Designing a nanobody against a bacterial iron-trafficking protein

The target is a small bacterial protein, annotated as a probable Fe(2+)-trafficking protein. The binder is a nanobody, a single antibody domain of 112 residues.

Target sequence: MARMVHCVKLGREAEGLEKPPLKGEVGKRIFENVSKDAWRMWLEHSKMLINEYRLDLISEAGQRIWMTELDKYFFSGGTEAAQPPPDYVAPKDKQE

Starting nanobody: EVQLVESGGGLVQAGGSLRLSCVASGISIKNHDMAWYRQPPGNERDWVATIEDDDTEYADSVKGRFTVSRDNAKNTLYLQMNSLEPEDTATYYCWDYAFEIWGQGTLVTVSS

In silico complex, binder last:
């Protein structure tokens, strides 16, 4: 029997994730409040952010931006277009 | 670009050993739950092993023979396969639970 959550993104009961996708309190919050479908929507959305901002998710700075946008997407209403913080410095192109 | 790339597959005789690697690019796997799956020829993809931090879990068919591990410095997931049997013949895939991505797979053939 699939585990159900009240999905904050979809605004309805939907099948939840089988386990937290991330560690810590943010992972727990996603596990309790975000459906499988909504998580996959975020993953697709985040691919666009990674490309547009040239995020390097190995770096702490890139991870911080990714996490900030995740929080906006699910928990802050998600009404603003994503933009890098003013202090973010994009890494060099990967072709070097 | 975020991707997983498996390697280390090949032809090995029954009873032999093989170590598979899964190298991640564009993301760190350090804090991610990761898994190995395998797809025998003409069959569905089957779960093999999962690693969560230092905790590991295995399918009954491979328990005691396979060991999953990771090297965070190399951003690489490993599967050590010992005492291989012909039934272990499959394409092996790594999986990242957070990003829900597969690698391309690496073929393991175990001959009798």
């Amino acid at each position: 029997m699939a585990r159900m959550v009240h999905c904050v993104k979809l605004g309805r009961e939907a099948e939840g994730l089988e386990k937290p996708p991330l560690k810590g309190e943010v992972g727990k919050r996603i596990f309790e409040n975000v459906s499988k479908d909504a998580w996959r929507m975020w993953l697709e959305h985040s691919k666009m952010l990674i490309n547009e901002y040239r995020l390097d998710l190995i770096s702490e700075a890139g991870q911080r931006i990714w996490m900030t946008e995740l929080d906006k997407y699910f928990f802050s209403g998600g009404t603003e277009a994503a933009q890098p913080p003013p202090d973010y410095v994009a890494p060099k192109d990967k072709q070097e | 670009e975020v991707q997983l790339v498996e390697s280390g597959g090949g032809l090995v005789q029954a009873g032999g050993s093989l170590r598979l690697s899964c190298v991640a690019s564009g993301i760190s796997i350090k804090n991610h739950d990761m898994a190995w799956y395998r797809q025998p020829p003409g069959n569905e993809r089957d779960w093999v092993a999962t690693i969560e931090d230092d905790d590991t879990e295995y399918a009954d068919s491979v328990k005691g023979r396979f060991t999953v591990s990771r090297d965070n410095a190399k951003n690489t997931l490993y599967l050590q396969m010992n005492s291989l049997e012909p039934e272990d013949t499959a394409t092996y895939y790594c999986w990242d639970y957070a990003f829900e991505i597969w690698g391309q797979g690496t073929l393991v053939t175990v001959s009798s």

The site combines two loop stretches of the target, L17 to K23 and L55 to I58, with the helical residues W39, R40, L43, I50, Q63 and W66. Numbering runs sequentially along each chain and follows no antibody scheme. Every structure and binding effect here is computed, not measured.

At the start, the nanobody's CDR1 loop lies against target L57, and its CDR3 loop meets target K19, W39, L43, L57 and W66. Salt bridges join binder D33, E52 and D53 to the target's K19 and K23 lysines, and binder E100 to target R40. Each step makes its substitutions in the parent, meaning the best design so far, and is judged against it.

1. What does S28L do in CDR1? The serine only grazes target L57, I58 and Q63. Result: predicted affinity decreases. The leucine rests against target I58, but a hydrophobic contact there is apparently not enough to pay for replacing the small, polar serine.

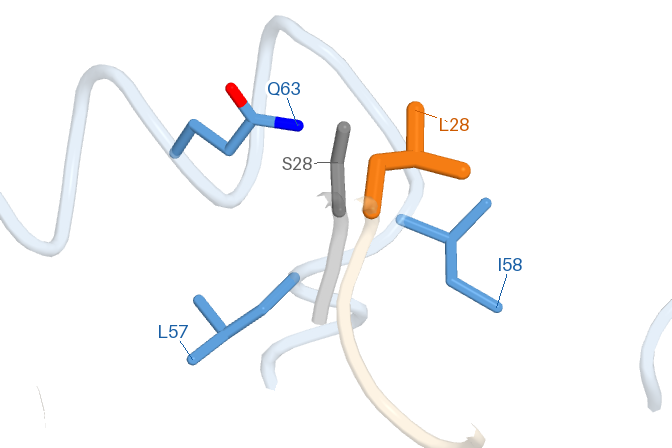
S28L near target L57, I58 and Q63, with the old side chain in gray, the new one in orange and target residues in blue, as in all the close-ups. Here and below, any dashes link polar atoms that lie close in one sampled model; the text goes by what most predictions agree on, which may be fewer bonds.

2. How does F99L fare in CDR3? The phenylalanine lies against target L57 and W66. Result: the variant is predicted to bind more weakly, and its position on the target becomes uncertain. Leucine is still hydrophobic, but it probably cannot match the broad, flat face that a ring offers to a tryptophan.

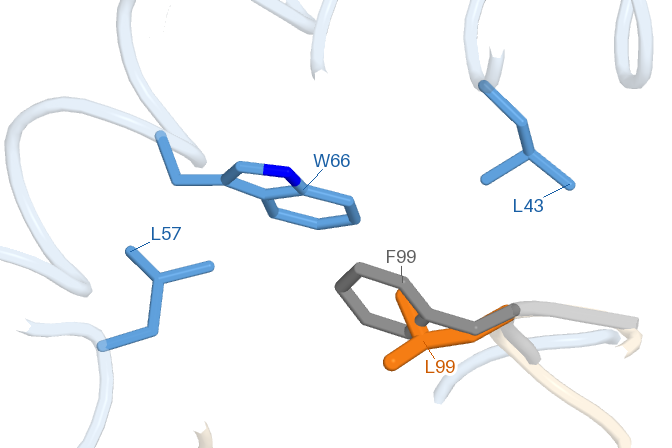
F99L with target L43, L57 and W66.

3. What happens with A98L+F99W? Binder A98 makes a backbone hydrogen bond to target W39, while F99 contacts target L57 and W66. Result: the pair is predicted to diminish binding. No reliable arrangement of the complex emerges. Two larger side chains in a row may crowd CDR3, though this step cannot divide the blame between them.

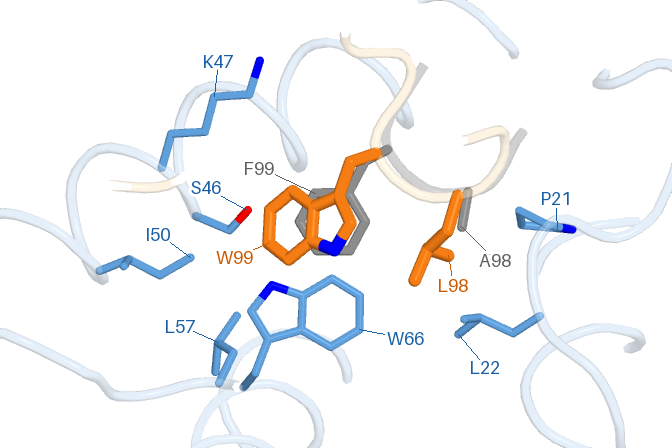
A98L+F99W with target P21, L22, S46, K47, I50, L57 and W66.

4. Does N31Q make a difference? This CDR1 asparagine only brushes target K23. Result: predicted affinity is about the same, and the parent stays. Glutamine is just as loosely in touch with K23, so lengthening the amide side chain by one carbon seems to matter little at this edge of the interface.

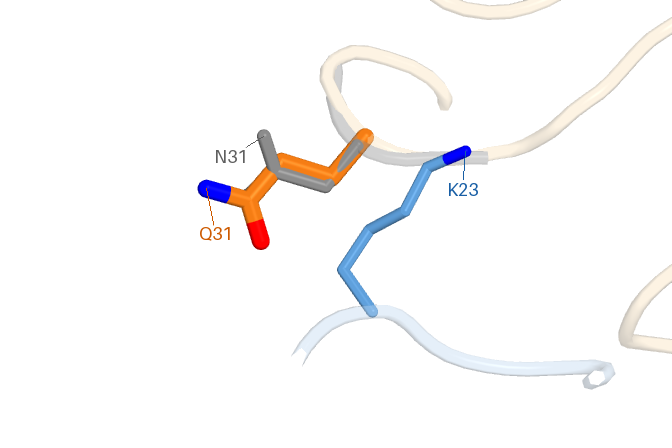
N31Q beside target K23.

5. What does A98L do on its own? The alanine has a tiny side chain, and its backbone hydrogen-bonds to target W39. Result: predicted affinity decreases sharply, with no dependable placement of the nanobody. Leucine may be too bulky to let the backbone approach W39. The loss is larger than when F99W accompanied it in step 3, a difference the contacts do not explain.

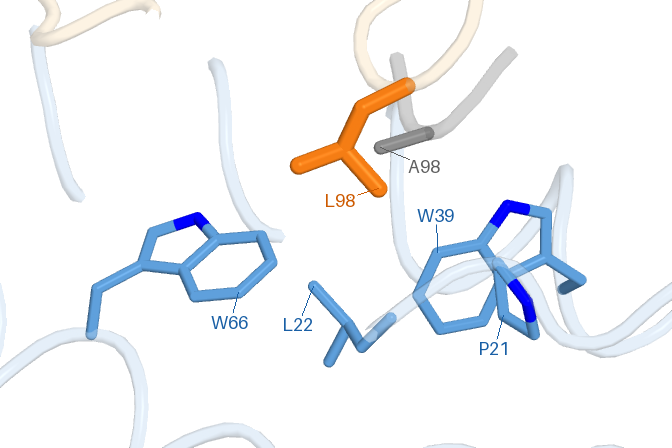
A98L among target P21, L22, W39 and W66.

6. What follows from Y97G+F99L? Binder Y97 leans on target K19, and F99 on target L57 and W66. Result: this variant is predicted to bind much more weakly, and how it would sit is unclear. F99L alone cost less, which suggests that Y97G adds damage of its own. Glycine removes the ring next to K19 and may also make CDR3 floppier.

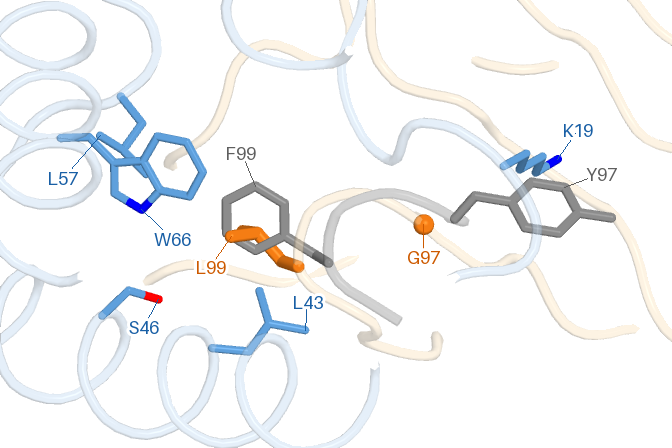
Y97G+F99L with target K19, L43, S46, L57 and W66.

7. How does the interface respond to I27E? The CDR1 isoleucine makes a hydrophobic contact with target L57. Result: the substitution is predicted to be very harmful, leaving no trustworthy model of the complex. A likely reason is that glutamate brings a charge to a nonpolar surface, and the nearby target D56 could repel it as well.

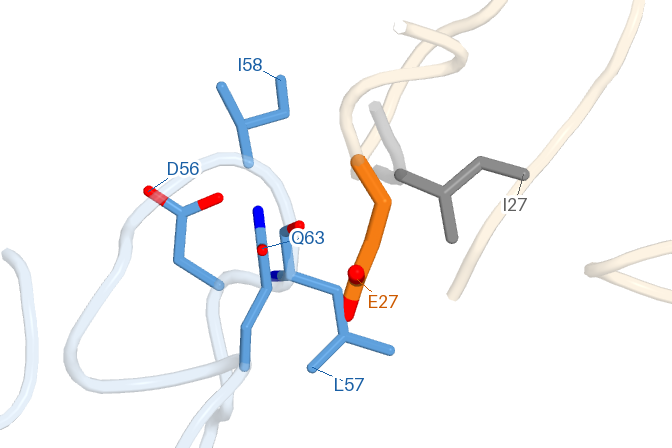
I27E laid onto the earlier design's pose, with target D56, L57, I58 and Q63.

8. What is the effect of S28Y? The parent's serine makes only light contact with target L57, I58 and Q63. Result: predicted affinity decreases steeply. The nanobody has no well-defined position, so there are no contacts to explain the loss. Tyrosine's ring and hydroxyl may simply find no comfortable fit in this version of CDR1.

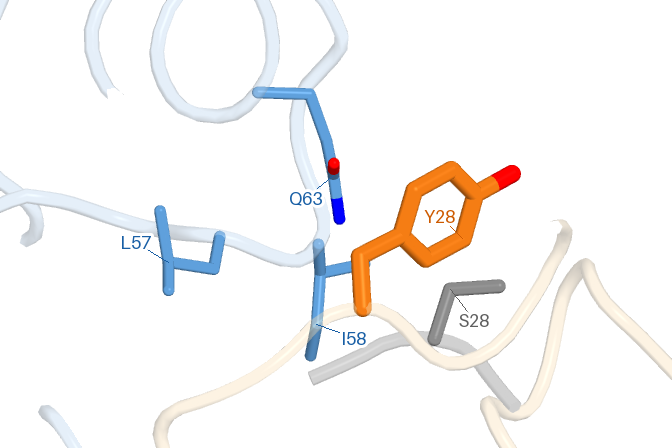
S28Y near target L57, I58 and Q63.

9. What comes of I27L+A98T? Binder I27 rests on target L57, and A98 has its backbone hydrogen bond to target W39. Result: the pair is predicted to boost binding, and this design becomes the parent. T98 keeps the bond to W39, adds a hydrogen bond to the backbone of target P21 and nestles against target L22. L27 only skims target L57 and I58. Threonine, compact and carrying a hydroxyl, looks well matched to its spot, but neither substitution is tested alone, so the credit stays with the pair.

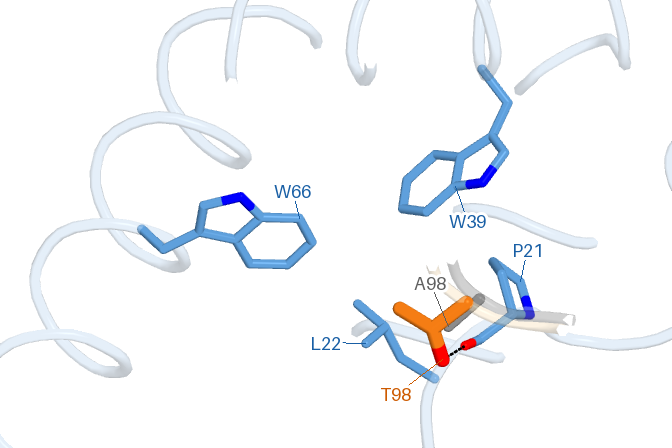
The A98T substitution with target P21, L22, W39 and W66.

10. How does Y97S compare with the new parent? The tyrosine lies along target K19. Result: the variant is predicted to bind more weakly. Serine hardly reaches the lysine. As step 6 also suggested, the ring probably matters because it covers the lysine's long hydrocarbon stem, which a short side chain cannot do.

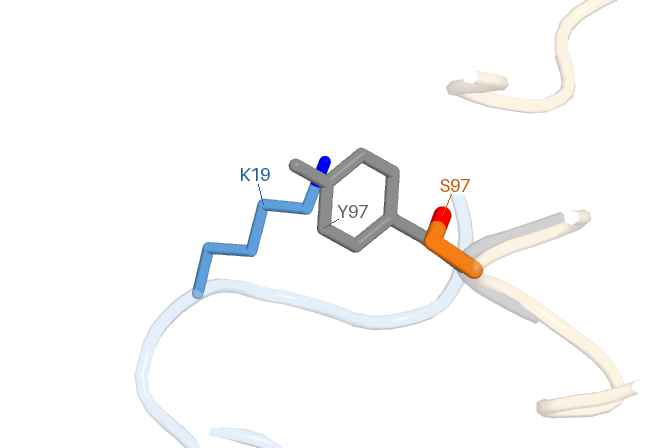
Y97S beside target K19.

11. What does S28I do? In the current parent, S28 forms a backbone-to-backbone hydrogen bond with target L57. Result: the substitution is predicted to be harmful. Isoleucine settles against target I58, as leucine did in step 1, and the hydrogen bond no longer appears. Both branched side chains seem to gain too little from I58 to make up for what they disturb.

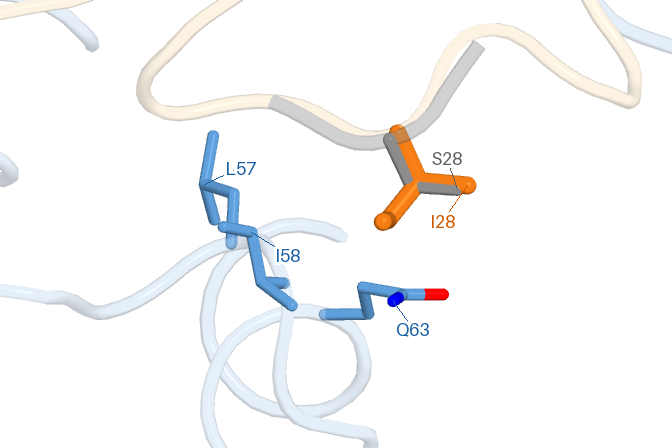
S28I near target L57, I58 and Q63.

12. And what about S28W? Again the serine being replaced is hydrogen-bonded, backbone to backbone, to target L57. Result: predicted affinity increases, and W28 is carried forward. The tryptophan lies against target L57, Q63 and W66, and binder Y97 gains a hydrogen bond to the backbone of target K19. The broad double ring plausibly succeeds by reaching across to W66, which leucine and isoleucine did not touch. Aromatic character may not be enough, given the large loss with tyrosine, although that was tested before I27L+A98T.

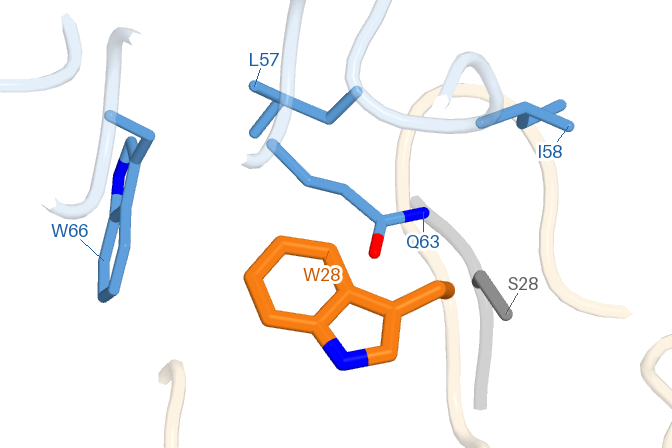
S28W with target L57, I58, Q63 and W66.

13. What is the outcome of F99V? The phenylalanine still contacts target L57 and W66, which it now shares with binder W28. Result: predicted affinity decreases greatly, and the binding geometry is left unresolved. Valine is probably too short to span those two residues, leaving a gap in the hydrophobic patch.

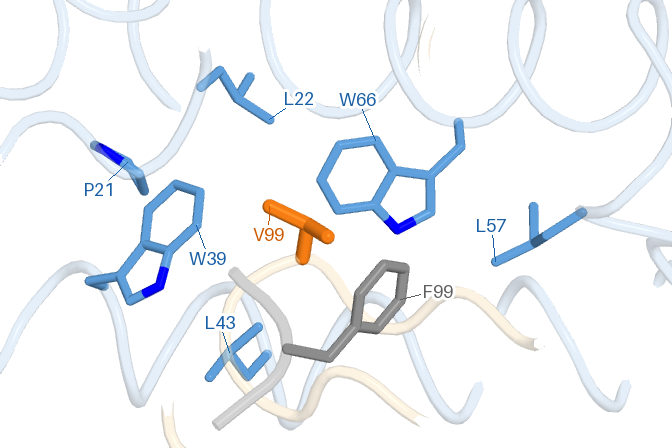
F99V with target P21, L22, W39, L43, L57 and W66.

14. How does CDR3 respond to F99P? The residue replaced is the same phenylalanine, set against target L57 and W66. Result: the variant is predicted to bind far more weakly, with no convincing docked structure. Proline gives up the aromatic surface and also restricts the backbone, which could distort the loop right beside T98.

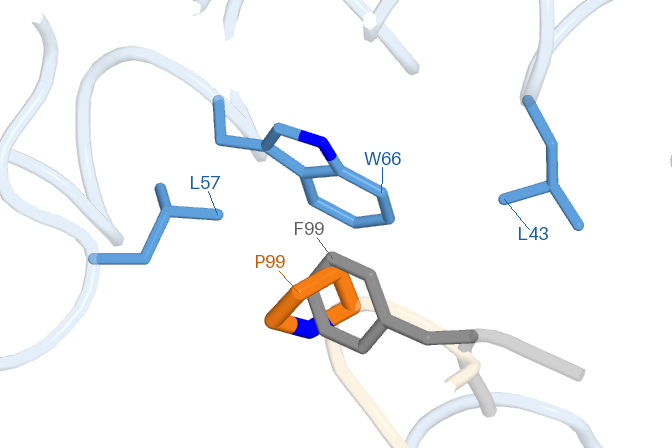
F99P with target L43, L57 and W66.

15. What changes with F99Y? This adds just a hydroxyl to the ring that touches target L57 and W66. Result: the substitution is predicted to diminish binding strongly. Y99 still meets L57 and W66, but binder Y97 loses its hydrogen bond to the K19 backbone and its contact with P21 on the target. Making room for the hydroxyl may shift CDR3, so a substitution can keep its own contacts while costing a neighbor's.

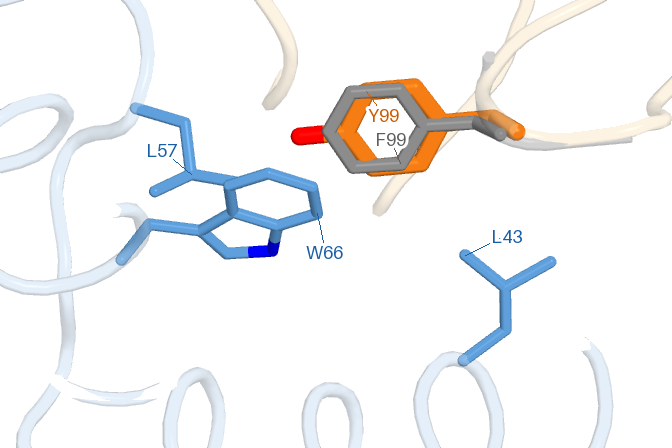
F99Y with target L43, L57 and W66.

16. What happens with W28S+T98L? Binder W28 covers target L57, Q63 and W66, while T98 hydrogen-bonds to target W39 and the P21 backbone and sits against P21 and L22. Result: the combination is predicted to be very harmful, and the complex cannot be modelled with confidence. Both changes probably contribute. W28S undoes the gain of step 12, and leucine at 98 lacks the hydroxyl and was already costly in step 5.

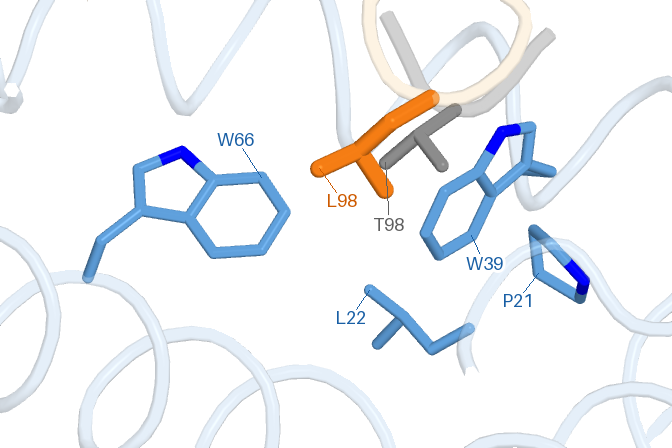
The T98L substitution with target P21, L22, W39 and W66.

17. How does E52L+F99R fare? Binder E52, in CDR2, forms a salt bridge with target K19, and F99 contacts target L57 and W66. Result: predicted affinity decreases by a wide margin, and no clear binding mode remains. Leucine cannot form the salt bridge, and arginine brings a charge into a hydrophobic patch. Either could be responsible, since neither is tested separately.

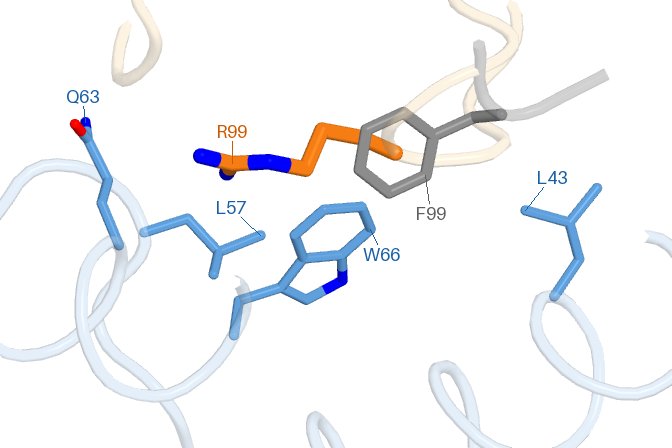
The F99R substitution with target L43, L57, Q63 and W66.

18. What does G26N do in CDR1? In this parent, the glycine makes only glancing contact with target L57 and I58. Result: the variant is predicted to bind more tightly and becomes the parent. N26 hydrogen-bonds to the backbone of target L55 and L57, and binder N31 now rests against target K23. Asparagine's short amide is a natural partner for exposed backbone groups in a loop, which probably accounts for the gain.

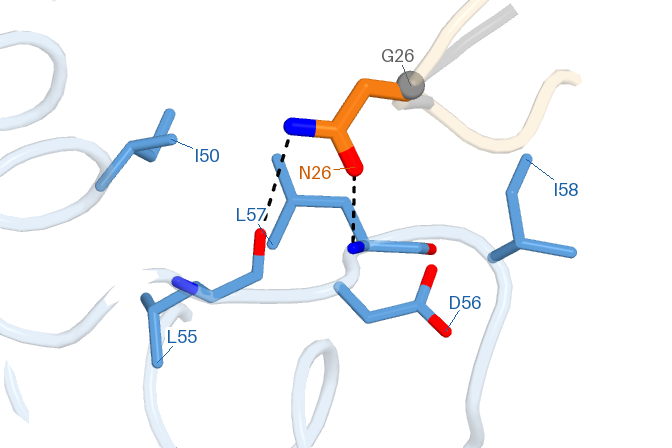
G26N with target I50, L55, D56, L57 and I58.

The best design overall is the one from step 18, which carries G26N+I27L+S28W+A98T. It is predicted to bind much more tightly than the starting nanobody, though confidence in its modelled interface is only moderate.

Final nanobody: EVQLVESGGGLVQAGGSLRLSCVASNLWIKNHDMAWYRQPPGNERDWVATIEDDDTEYADSVKGRFTVSRDNAKNTLYLQMNSLEPEDTATYYCWDYTFEIWGQGTLVTVSS

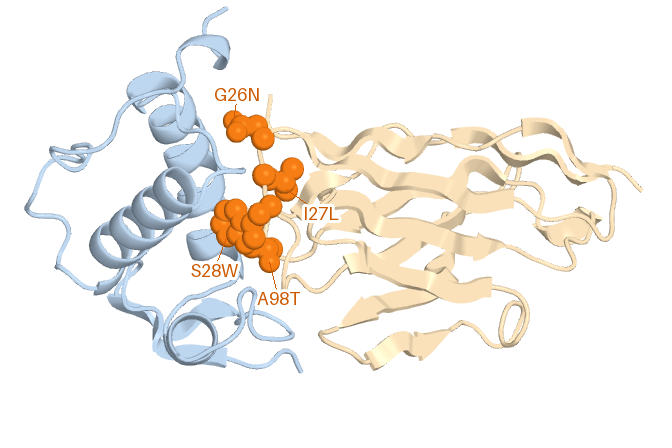
The whole final complex, with the target in pale blue, the binder in pale orange and the side chains that differ from the start as orange spheres.

So what does this target want from a binder? The predictions favor aromatic cover for the target's L57 and W66, supplied by tryptophan at binder position 28 and phenylalanine at 99. Position 99 looks especially strict, since leucine, valine, proline and even tyrosine each lower predicted affinity.

Around that patch, the predictions favor compact polar residues that can hydrogen-bond to the target's loop backbone: asparagine at 26 for L55 and L57, and threonine at 98 for P21, the latter introduced together with leucine at 27. Tyrosine at 97 suits target K19. The modelled interface also keeps the acidic D33, E52 and E100 paired with the target's K19, K23 and R40, though none of these salt bridges is tested alone. Position 31 accepts asparagine or glutamine.

The predictions argue against a negative charge at binder position 27, leucine, isoleucine or tyrosine at 28, a small residue at 97, a bulky leucine at 98, and giving up the plain phenyl ring at 99.